Nanobody design against a probable thymidylate kinase

The target is a probable thymidylate kinase from Desulfurococcaceae: MIRLVNVLSRYFIVLEGIDGSGKTTIAKALVTALNSANVKALYTYEPYNPDFIEMIKKYGKDFGGVMEALLMAVDRYYHVERVVKPYLNMGYSVVSDRYFYSSLAYQGARGVSLEWIKTLNEFAPKPSLAIYLDVSPEEGLKRKLNVATKIKYMEEDPEFLRKVREIYKRLVSEGFLIEVDASRNYEVVFQDCVNLVCRKLGLLCT

The starting nanobody, numbered sequentially, is: DVQLVESGGGLVQPGGSLRLSCAASESIISKSPFAWYRQGPGEQRELVAVIQPSGGTDYADSVKGRFTISRDNAKNMVYLLMSNLRPEDTAVYYCNRDGQFPWGQGTQVTVSS

Backbone model:
Amino acid sequence: MIRLVNVLSRYFIVLEGIDGSGKTTIAKALVTALNSANVKALYTYEPYNPDFIEMIKKYGKDFGGVMEALLMAVDRYYHVERVVKPYLNMGYSVVSDRYFYSSLAYQGARGVSLEWIKTLNEFAPKPSLAIYLDVSPEEGLKRKLNVATKIKYMEEDPEFLRKVREIYKRLVSEGFLIEVDASRNYEVVFQDCVNLVCRKLGLLCT
Amino acid sequence: DVQLVESGGGLVQPGGSLRLSCAASESIISKSPFAWYRQGPGEQRELVAVIQPSGGTDYADSVKGRFTISRDNAKNMVYLLMSNLRPEDTAVYYCNRDGQFPWGQGTQVTVSS
């Protein structure tokens, strides 16, 4: 019988939310906290490959969001195979700033079938924990942009972002994501994320 | 843009040694994990060794005990010392910062009798 699971402490953690939700700051802070607790951890992000990001910028809005969904799946496959799986296999925990749930939320908000997006992304490993940082579109737009500078073609229309938020909340209700109210002070939000990591994964428990 | 330039590859006999070097264009070696990957003919790119800012190191099972990753923060260099080389170590070797772009062009290592 294979006993590899008993010696490996490798967790795949995902942060989701619209721009301005604090994903990047929280993800990086979690990585720092994990490494400080002697849990080897890597920060990573999506979209990942600059060449594919340029294609998404150029062609992503063509055909009602279908091109965006396909190009994001291509980028995700490359990211998973080049970074996520190799580091998990080497015993690292991986914290990803966006993942498959971003495609469901954003391409779903463009009218692309959620079931088809799931099929496109069947290659994607299931995370150990996926956290949704919830803010209103208005609050998100008021906060400064972080990693979204890599993919500036995305809609910043509050009505579009409301649709995105609705799909994220649906994913929460279906058990794919755990919601944290990110309208609150950073330290409170971060502590809630740390508590989730402790309760779900047994890490960062004080 | 951070630029990474790998060097030190070449032709070596089985059982031989090589030291690969990775020069970074900025003073970032001490602040990020750095890694060596390799890609053999017709193969997928494989993560081979990682060095953390703390100095901790990790290796793929295929190279444990034979390869040593190290760094020189003052020179902005990361190294891979490869000992007891085997034909299956033949590959293009890439240095990389914590999984991020950019990737360099790599340096070819050929182990052949």
């Amino acid at each position: 019988m294979i006993r590899l699971v008993n010696v490996l402490s490798r967790y795949f953690i995902v942060l989701e939310g619209i721009d301005g939700s604090g994903k990047t700051t929280i993800a990086k802070a979690l990585v720092t906290a994990l490494n400080s607790a002697n849990v080897k951890a890597l920060y990573t992000y999506e979209p990942y490959n600059p060449d594919f990001i340029e294609m998404i910028k150029k062609y992503g809005k063509d055909f009602g969001g279908v091109m965006e969904a396909l190009l994001m799946a291509v980028d995700r496959y490359y990211h998973v195979e080049r970074v996520v799986k190799p580091y998990l296999n080497m015993g690292y925990s991986v914290v990803s700033d966006r993942y498959f749930y971003s495609s469901l939320a954003y391409q779903g908000a463009r009218g692309v079938s959620l079931e088809w997006i799931k099929t496109l992304n069947e290659f994607a490993p299931k995370p150990s924990l996926a956290i949704y940082l919830d803010v209103s579109p208005e609050e998100g737009l008021k906060r400064k942009l972080n990693v979204a500078t890599k993919i500036k073609y995305m809609e910043e229309d509050p009505e579009f972002l409301r649709k995105v938020r609705e799909i994220y909340k649906r994913l929460v209700s279906e058990g794919f994501l755990i919601e944290v109210d990110a309208s609150r002070n950073y330290e409170v939000v971060f502590q809630d994320c740390v508590n989730l990591v402790c309760r779900k994964l047994g890490l960062l428990c004080t | 843009d951070v630029q990474l330039v790998e060097s030190g590859g070449g032709l070596v006999q089985p059982g031989g040694s090589l030291r690969l070097s990775c020069a970074a264009s900025e003073s970032i070696i001490s602040k990020s994990p750095f890694a060596w990957y390799r890609q053999g003919p017709g193969e997928q790119r494989e993560l081979v060794a990682v060095i953390q800012p703390s100095g901790g190191t990790d290796y793929a099972d295929s190279v444990k005990g034979r390869f040593t990753i190290s760094r020189d923060n003052a020179k902005n260099m990361v190294y891979l010392l490869m000992s007891n080389l085997r034909p299956e170590d033949t590959a293009v070797y890439y240095c990389n910062r914590d999984g991020q772009f950019p990737w360099g062009q790599g340096t070819q290592v050929t182990v052949s009798s």

All structures and binding changes here come from computational assessment of predicted interfaces, and none is measured.

1. Q52E in CDR2 replaces a glutamine lying against target Lys40 and Tyr92, and G99P in CDR3 replaces a glycine whose backbone hydrogen-bonds to target Tyr48. The pair is predicted to be strongly deleterious. No reliable complex emerges. Proline restricts the backbone and lacks an amide hydrogen, but either mutation could be responsible.

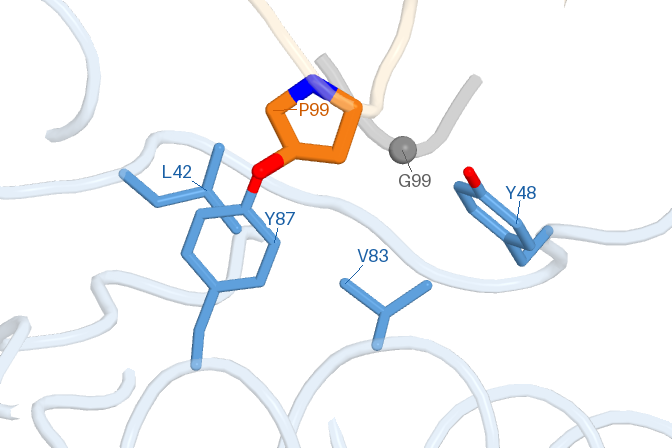
G99P near target Tyr48, Val83 and Tyr87, with the old residue gray, the new one orange and target residues blue. Each close-up shows one of several predicted models, with close polar atoms joined by dashes; some don't hold up in repeat predictions, and the text doesn't count them.

2. Q52L alone changes the glutamine touching target Lys40 and Tyr92. It is expected to reduce affinity sharply. Leucine keeps only Tyr92, binder Val50 loses that tyrosine, and CDR3 contacts rearrange. A polar tip at position 52 may help hold the nanobody in place.

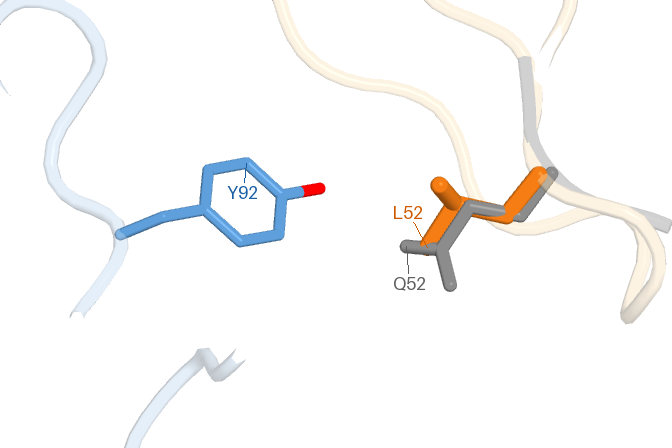
Q52L beside target Tyr92, with the old binder superimposed on the new pose.

3. Q52R comes with D58Y. Both original CDR2 residues touch target Lys40 and Tyr92; Asp58 forms a salt bridge with the first, hydrogen-bonds to the second and also meets target Met90. The prediction is strongly deleterious, with no dependable binding pose. Losing the salt bridge is a plausible cause, though it is not isolated.

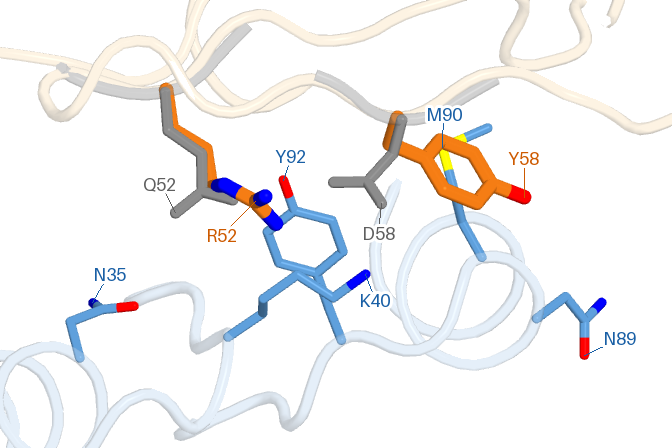
Q52R and D58Y placed on the earlier pose, near target Lys40, Met90 and Tyr92.

4. D58E lengthens the acid paired with target Lys40, while D98Y replaces a CDR3 aspartate that grazes target Leu42, Tyr43 and Tyr87. Affinity is expected to fall steeply. The mutant cannot be placed with confidence, so contacts cannot distinguish a displaced charge from an oversized ring.

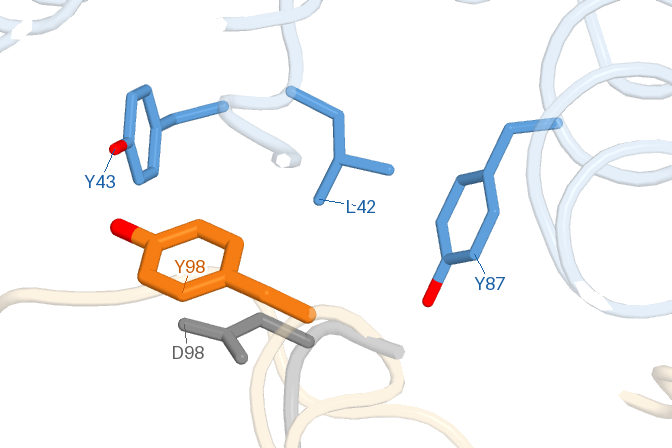
D98Y near target Leu42, Tyr43 and Tyr87.

5. Q52R and Q100R replace two glutamines, the first against target Lys40 and Tyr92, the second in CDR3 against target Tyr45. Together they are predicted to be beneficial, and both enter the working design. The arginines keep the same partners. Their long chains and flat guanidinium groups may suit tyrosine rings, but neither can take sole credit.

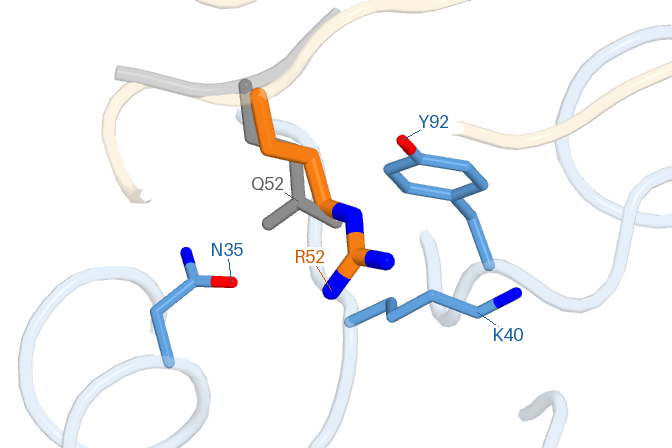
Q52R with target Asn35, Lys40 and Tyr92.

6. S30G changes a CDR1 serine with no lasting target contact, and F101E replaces a CDR3 ring nestled against target Tyr48, Asn49, Pro50 and Tyr78. This mutant is expected to reduce affinity. Glu101 retains Tyr48 and Pro50 and hydrogen-bonds to Tyr78, which may not repay the cost of putting a charge on a largely nonpolar patch.

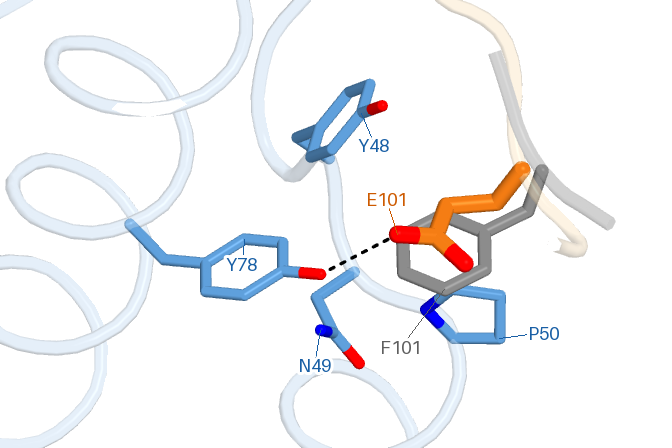
F101E among target Tyr48, Asn49, Pro50 and Tyr78.

7. F101E now removes the same ring from the target's Tyr48 and Pro50 patch with binder Ser30 intact. It is predicted to be strongly deleterious. Glutamate makes the same contacts as before, again suggesting a poorly accommodated charge. The contacts do not explain why the penalty is smaller alongside S30G.

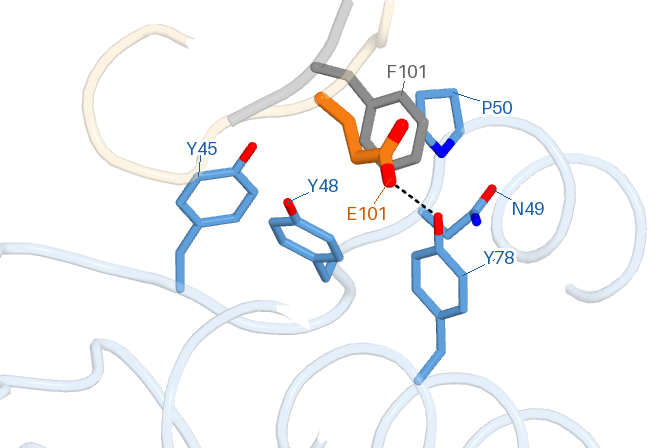
F101E with target Tyr45, Tyr48, Asn49, Pro50 and Tyr78.

8. D98N neutralizes the aspartate skimming target Leu42, Tyr43 and Tyr87, and F101Y adds a hydroxyl to the ring on the Pro50 patch. A large reduction in affinity is expected. Asn98 hydrogen-bonds to target Tyr48 and Tyr87, but Tyr101 leaves Tyr48 and Pro50, and binder Gly99 loses its backbone bond. The new bonds apparently fail to offset this rearrangement.

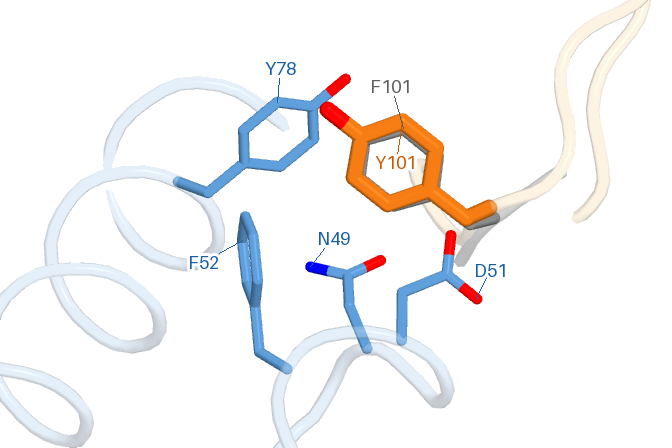
F101Y near target Asn49 and Tyr78, with the old binder superimposed on the new pose.

9. G99A adds a methyl group where the binder backbone bonds to target Tyr48. The mutation is predicted to be strongly deleterious and yields no trustworthy pose. Glycine may permit a loop conformation that other residues find costly.

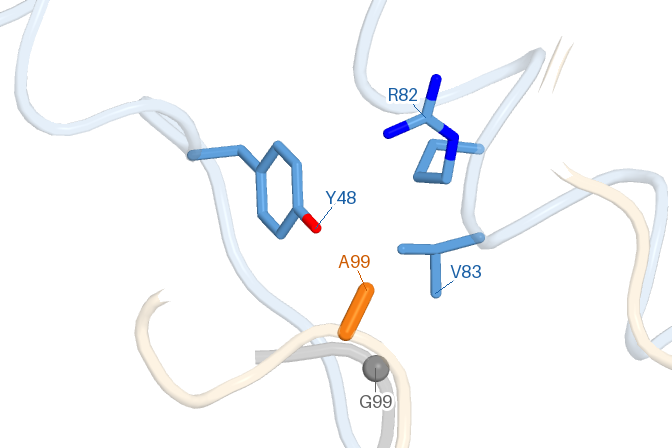
G99A placed on the earlier pose, near target Tyr48, Arg82 and Val83.

10. P33L replaces a CDR1 proline that makes no consistent contact with the target. It is expected to enhance affinity and joins the working design. Leu33 rests on target Tyr87 and Tyr92, and binder Arg52 gains a hydrogen bond to Tyr92. Leucine probably extends the hydrophobic surface that binder Val50 already presents to these rings.

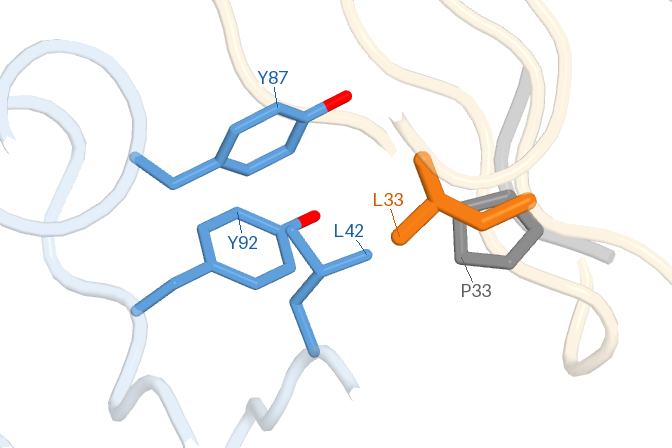
P33L with target Leu42, Tyr87 and Tyr92.

11. L33F enlarges the leucine on target Tyr87 and Tyr92, while D98M replaces the aspartate brushing target Leu42 and Tyr43. The combination is predicted to be strongly deleterious. Phe33 adds Leu42, and Met98 takes over from Gly99 in backbone bonding to target Tyr48. Binder Val50 loses Tyr92 and Arg52 loses target Lys40, suggesting that the gains come at CDR2's expense.

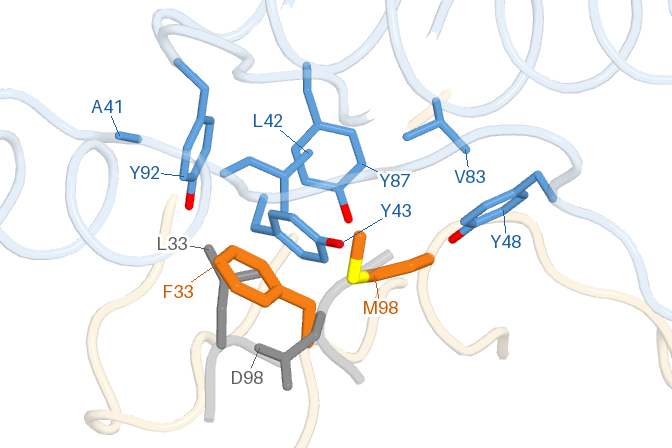
L33F and D98M near target Leu42, Tyr48, Tyr87 and Tyr92.

12. L33F alone alters the leucine against target Tyr87 and Tyr92. Reduced affinity is expected. Phenylalanine reaches target Leu42 and keeps Tyr92 but gives up Tyr87, so a rigid ring seems to fit less well than a branched chain. The larger loss in the previous mutant points to an added cost from D98M.

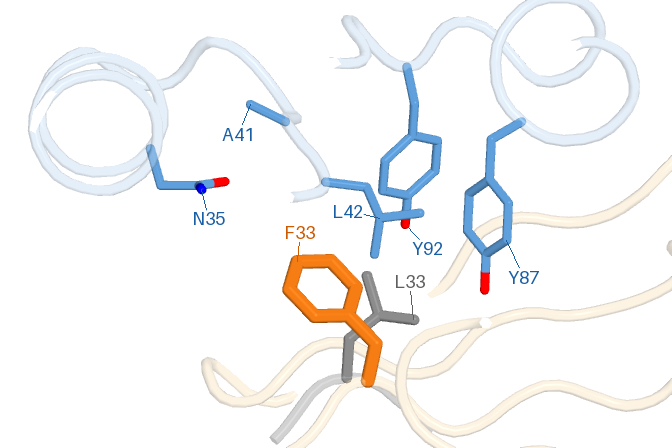
L33F with target Leu42, Tyr87 and Tyr92.

13. R100V shortens the side chain lying on target Tyr45 and removes its charge. This is predicted to be neutral, and the working design keeps arginine. Valine touches the same tyrosine, so the contact appears not to need a positive charge.

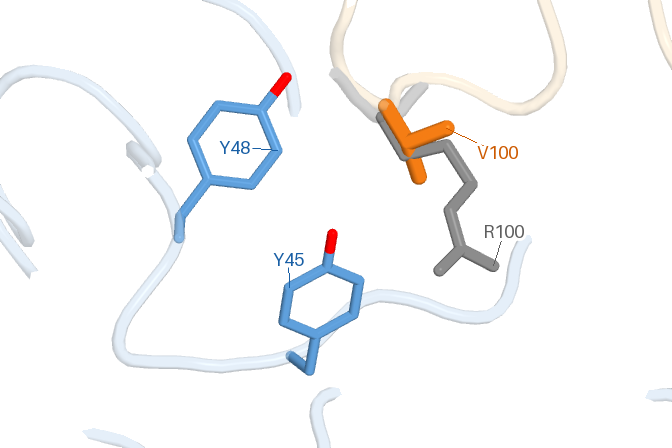
R100V beside target Tyr45 and Tyr48.

14. G99I replaces the glycine bonded to target Tyr48, and F101Y modifies the ring on target Tyr48, Asn49, Pro50 and Tyr78. The predicted effect is deleterious. Ile99 keeps the backbone bond and adds contacts including target Leu42, Val83 and Tyr87, while Tyr101 hydrogen-bonds to Asn49 and Tyr78. Binder Val50 loses target Tyr92, however, and loop strain or hydroxyl burial may also outweigh the gains.

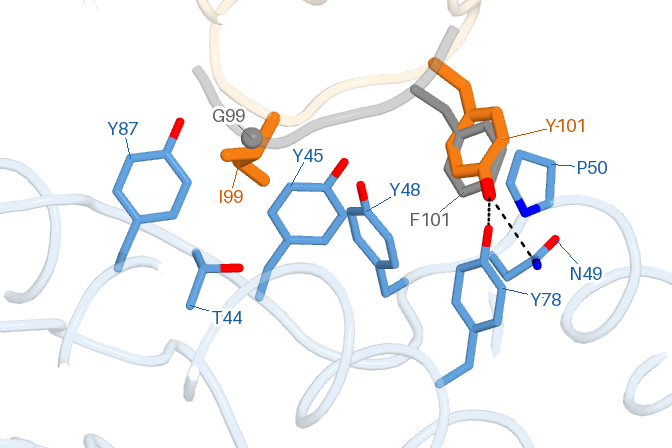
G99I and F101Y near target Tyr48, Asn49, Tyr78 and Tyr87.

15. R100Q restores glutamine against target Tyr45, and F101P replaces the ring spanning target Tyr48, Asn49, Pro50 and Tyr78. Affinity is expected to stay about level, and neither mutation is kept. Gln100 holds Tyr45, while Pro101 retains only Tyr48 and Pro50. Nonpolar contact with those two may matter more than aromaticity, although the paired mutations could mask each other.

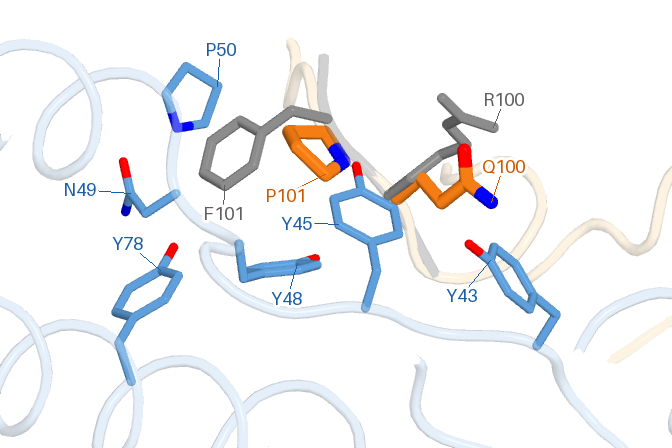
R100Q and F101P near target Tyr45, Tyr48 and Pro50.

16. R52S shortens the arginine that touches target Lys40 and bonds to Tyr92, and D98W replaces the aspartate at the edge of target Leu42 and Tyr43. The pair is predicted to be strongly deleterious. With no convincing pose, lost CDR2 contact and crowding by tryptophan both remain possible causes.

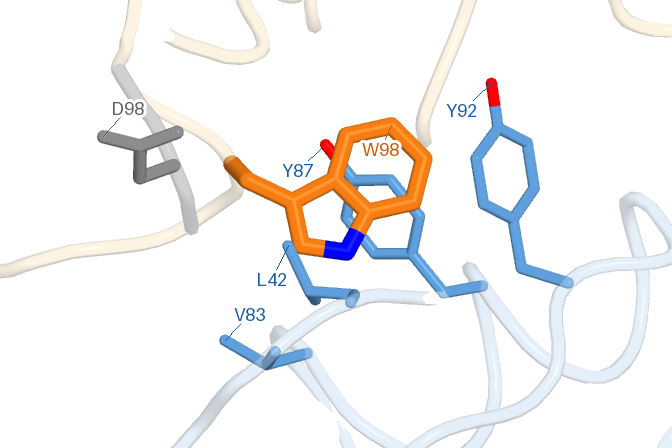
D98W placed on the earlier pose, near target Leu42, Val83, Tyr87 and Tyr92.

17. D98N alone swaps acid for amide at a position in faint contact with target Leu42 and Tyr43. It is expected to reduce affinity greatly. Asn98 hydrogen-bonds to target Tyr48 and Tyr87, while binder Val50 loses target Tyr92. Because size hardly changes, aspartate's charge or bonding pattern may support the loop's position, though the contacts do not establish this.

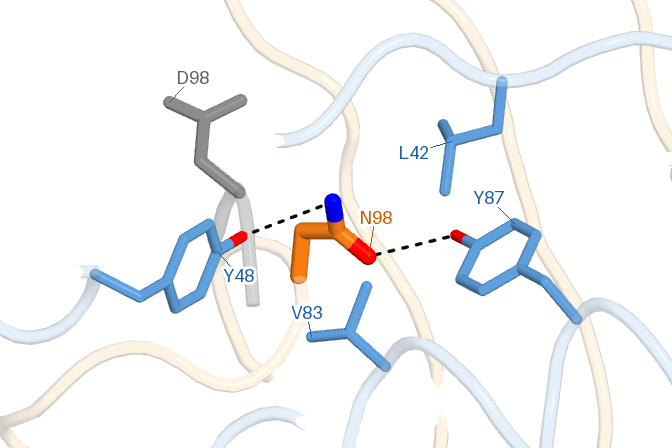
D98N near target Tyr48 and Tyr87, with the old binder superimposed on the new pose.

18. G99V puts a branched side chain on the residue whose backbone bonds to target Tyr48. It is predicted to be deleterious. Valine preserves the bond and adds contact with target Leu42, Val83 and Tyr87. A backbone preference for glycine fits better than simple crowding, since the smaller alanine carries a larger penalty, albeit in an earlier working design.

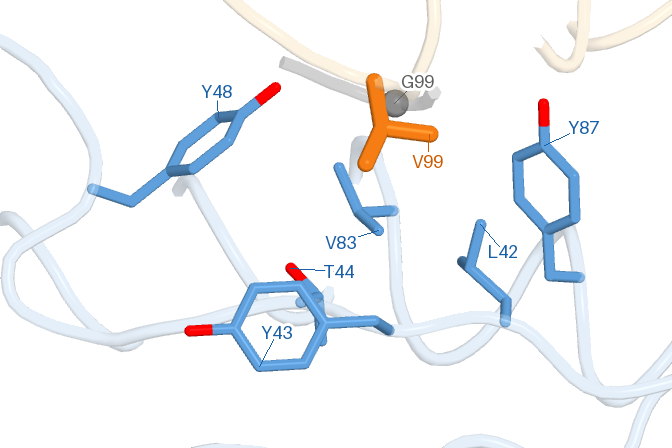
G99V among target Leu42, Tyr48, Val83 and Tyr87.

The best design carries P33L, Q52R and Q100R, has a confidently modelled interface, and is predicted to bind far better than the starting nanobody: DVQLVESGGGLVQPGGSLRLSCAASESIISKSLFAWYRQGPGEQRELVAVIRPSGGTDYADSVKGRFTISRDNAKNMVYLLMSNLRPEDTAVYYCNRDGRFPWGQGTQVTVSS

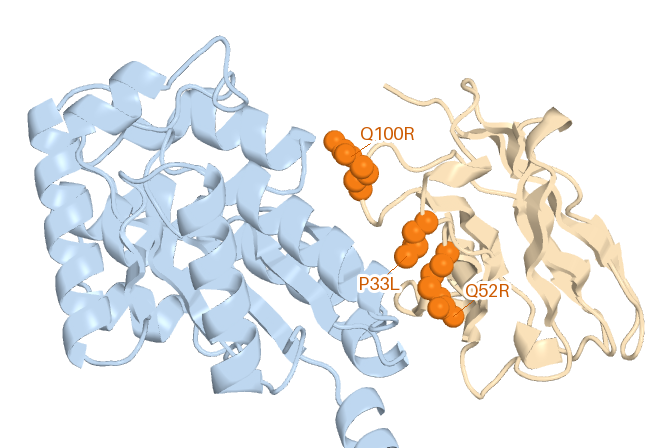
The final complex, with the target pale blue, the binder pale orange and the side chains changed by P33L, Q52R and Q100R as orange spheres.

The predictions favor a binder that covers target Tyr87, Met90 and Tyr92 with aliphatic side chains, here Leu33, Val50 and framework Leu47. Leucine is preferred to proline or phenylalanine at position 33, and losing the contact between Val50 and Tyr92 repeatedly accompanies weaker predicted binding. Beside this patch, target Lys40 and Tyr92 appear to suit a long polar residue at binder position 52 and aspartate at 58, although Asp58 is changed only in pairs. Binder framework residues Tyr37, Arg45 and Trp103 meet target Arg82, and their preferences are untested.

In CDR3, the predictions favor keeping Asp98, despite its slight contact, and Gly99, with its backbone bond to target Tyr48. Position 100 accepts arginine or valine against target Tyr45. Position 101 seems to need a nonpolar side chain against target Tyr48 and Pro50. The changes to avoid are leucine at 52, replacement of Asp98 or Gly99, and a negative charge at 101, even when the model shows new hydrogen bonds or more packing.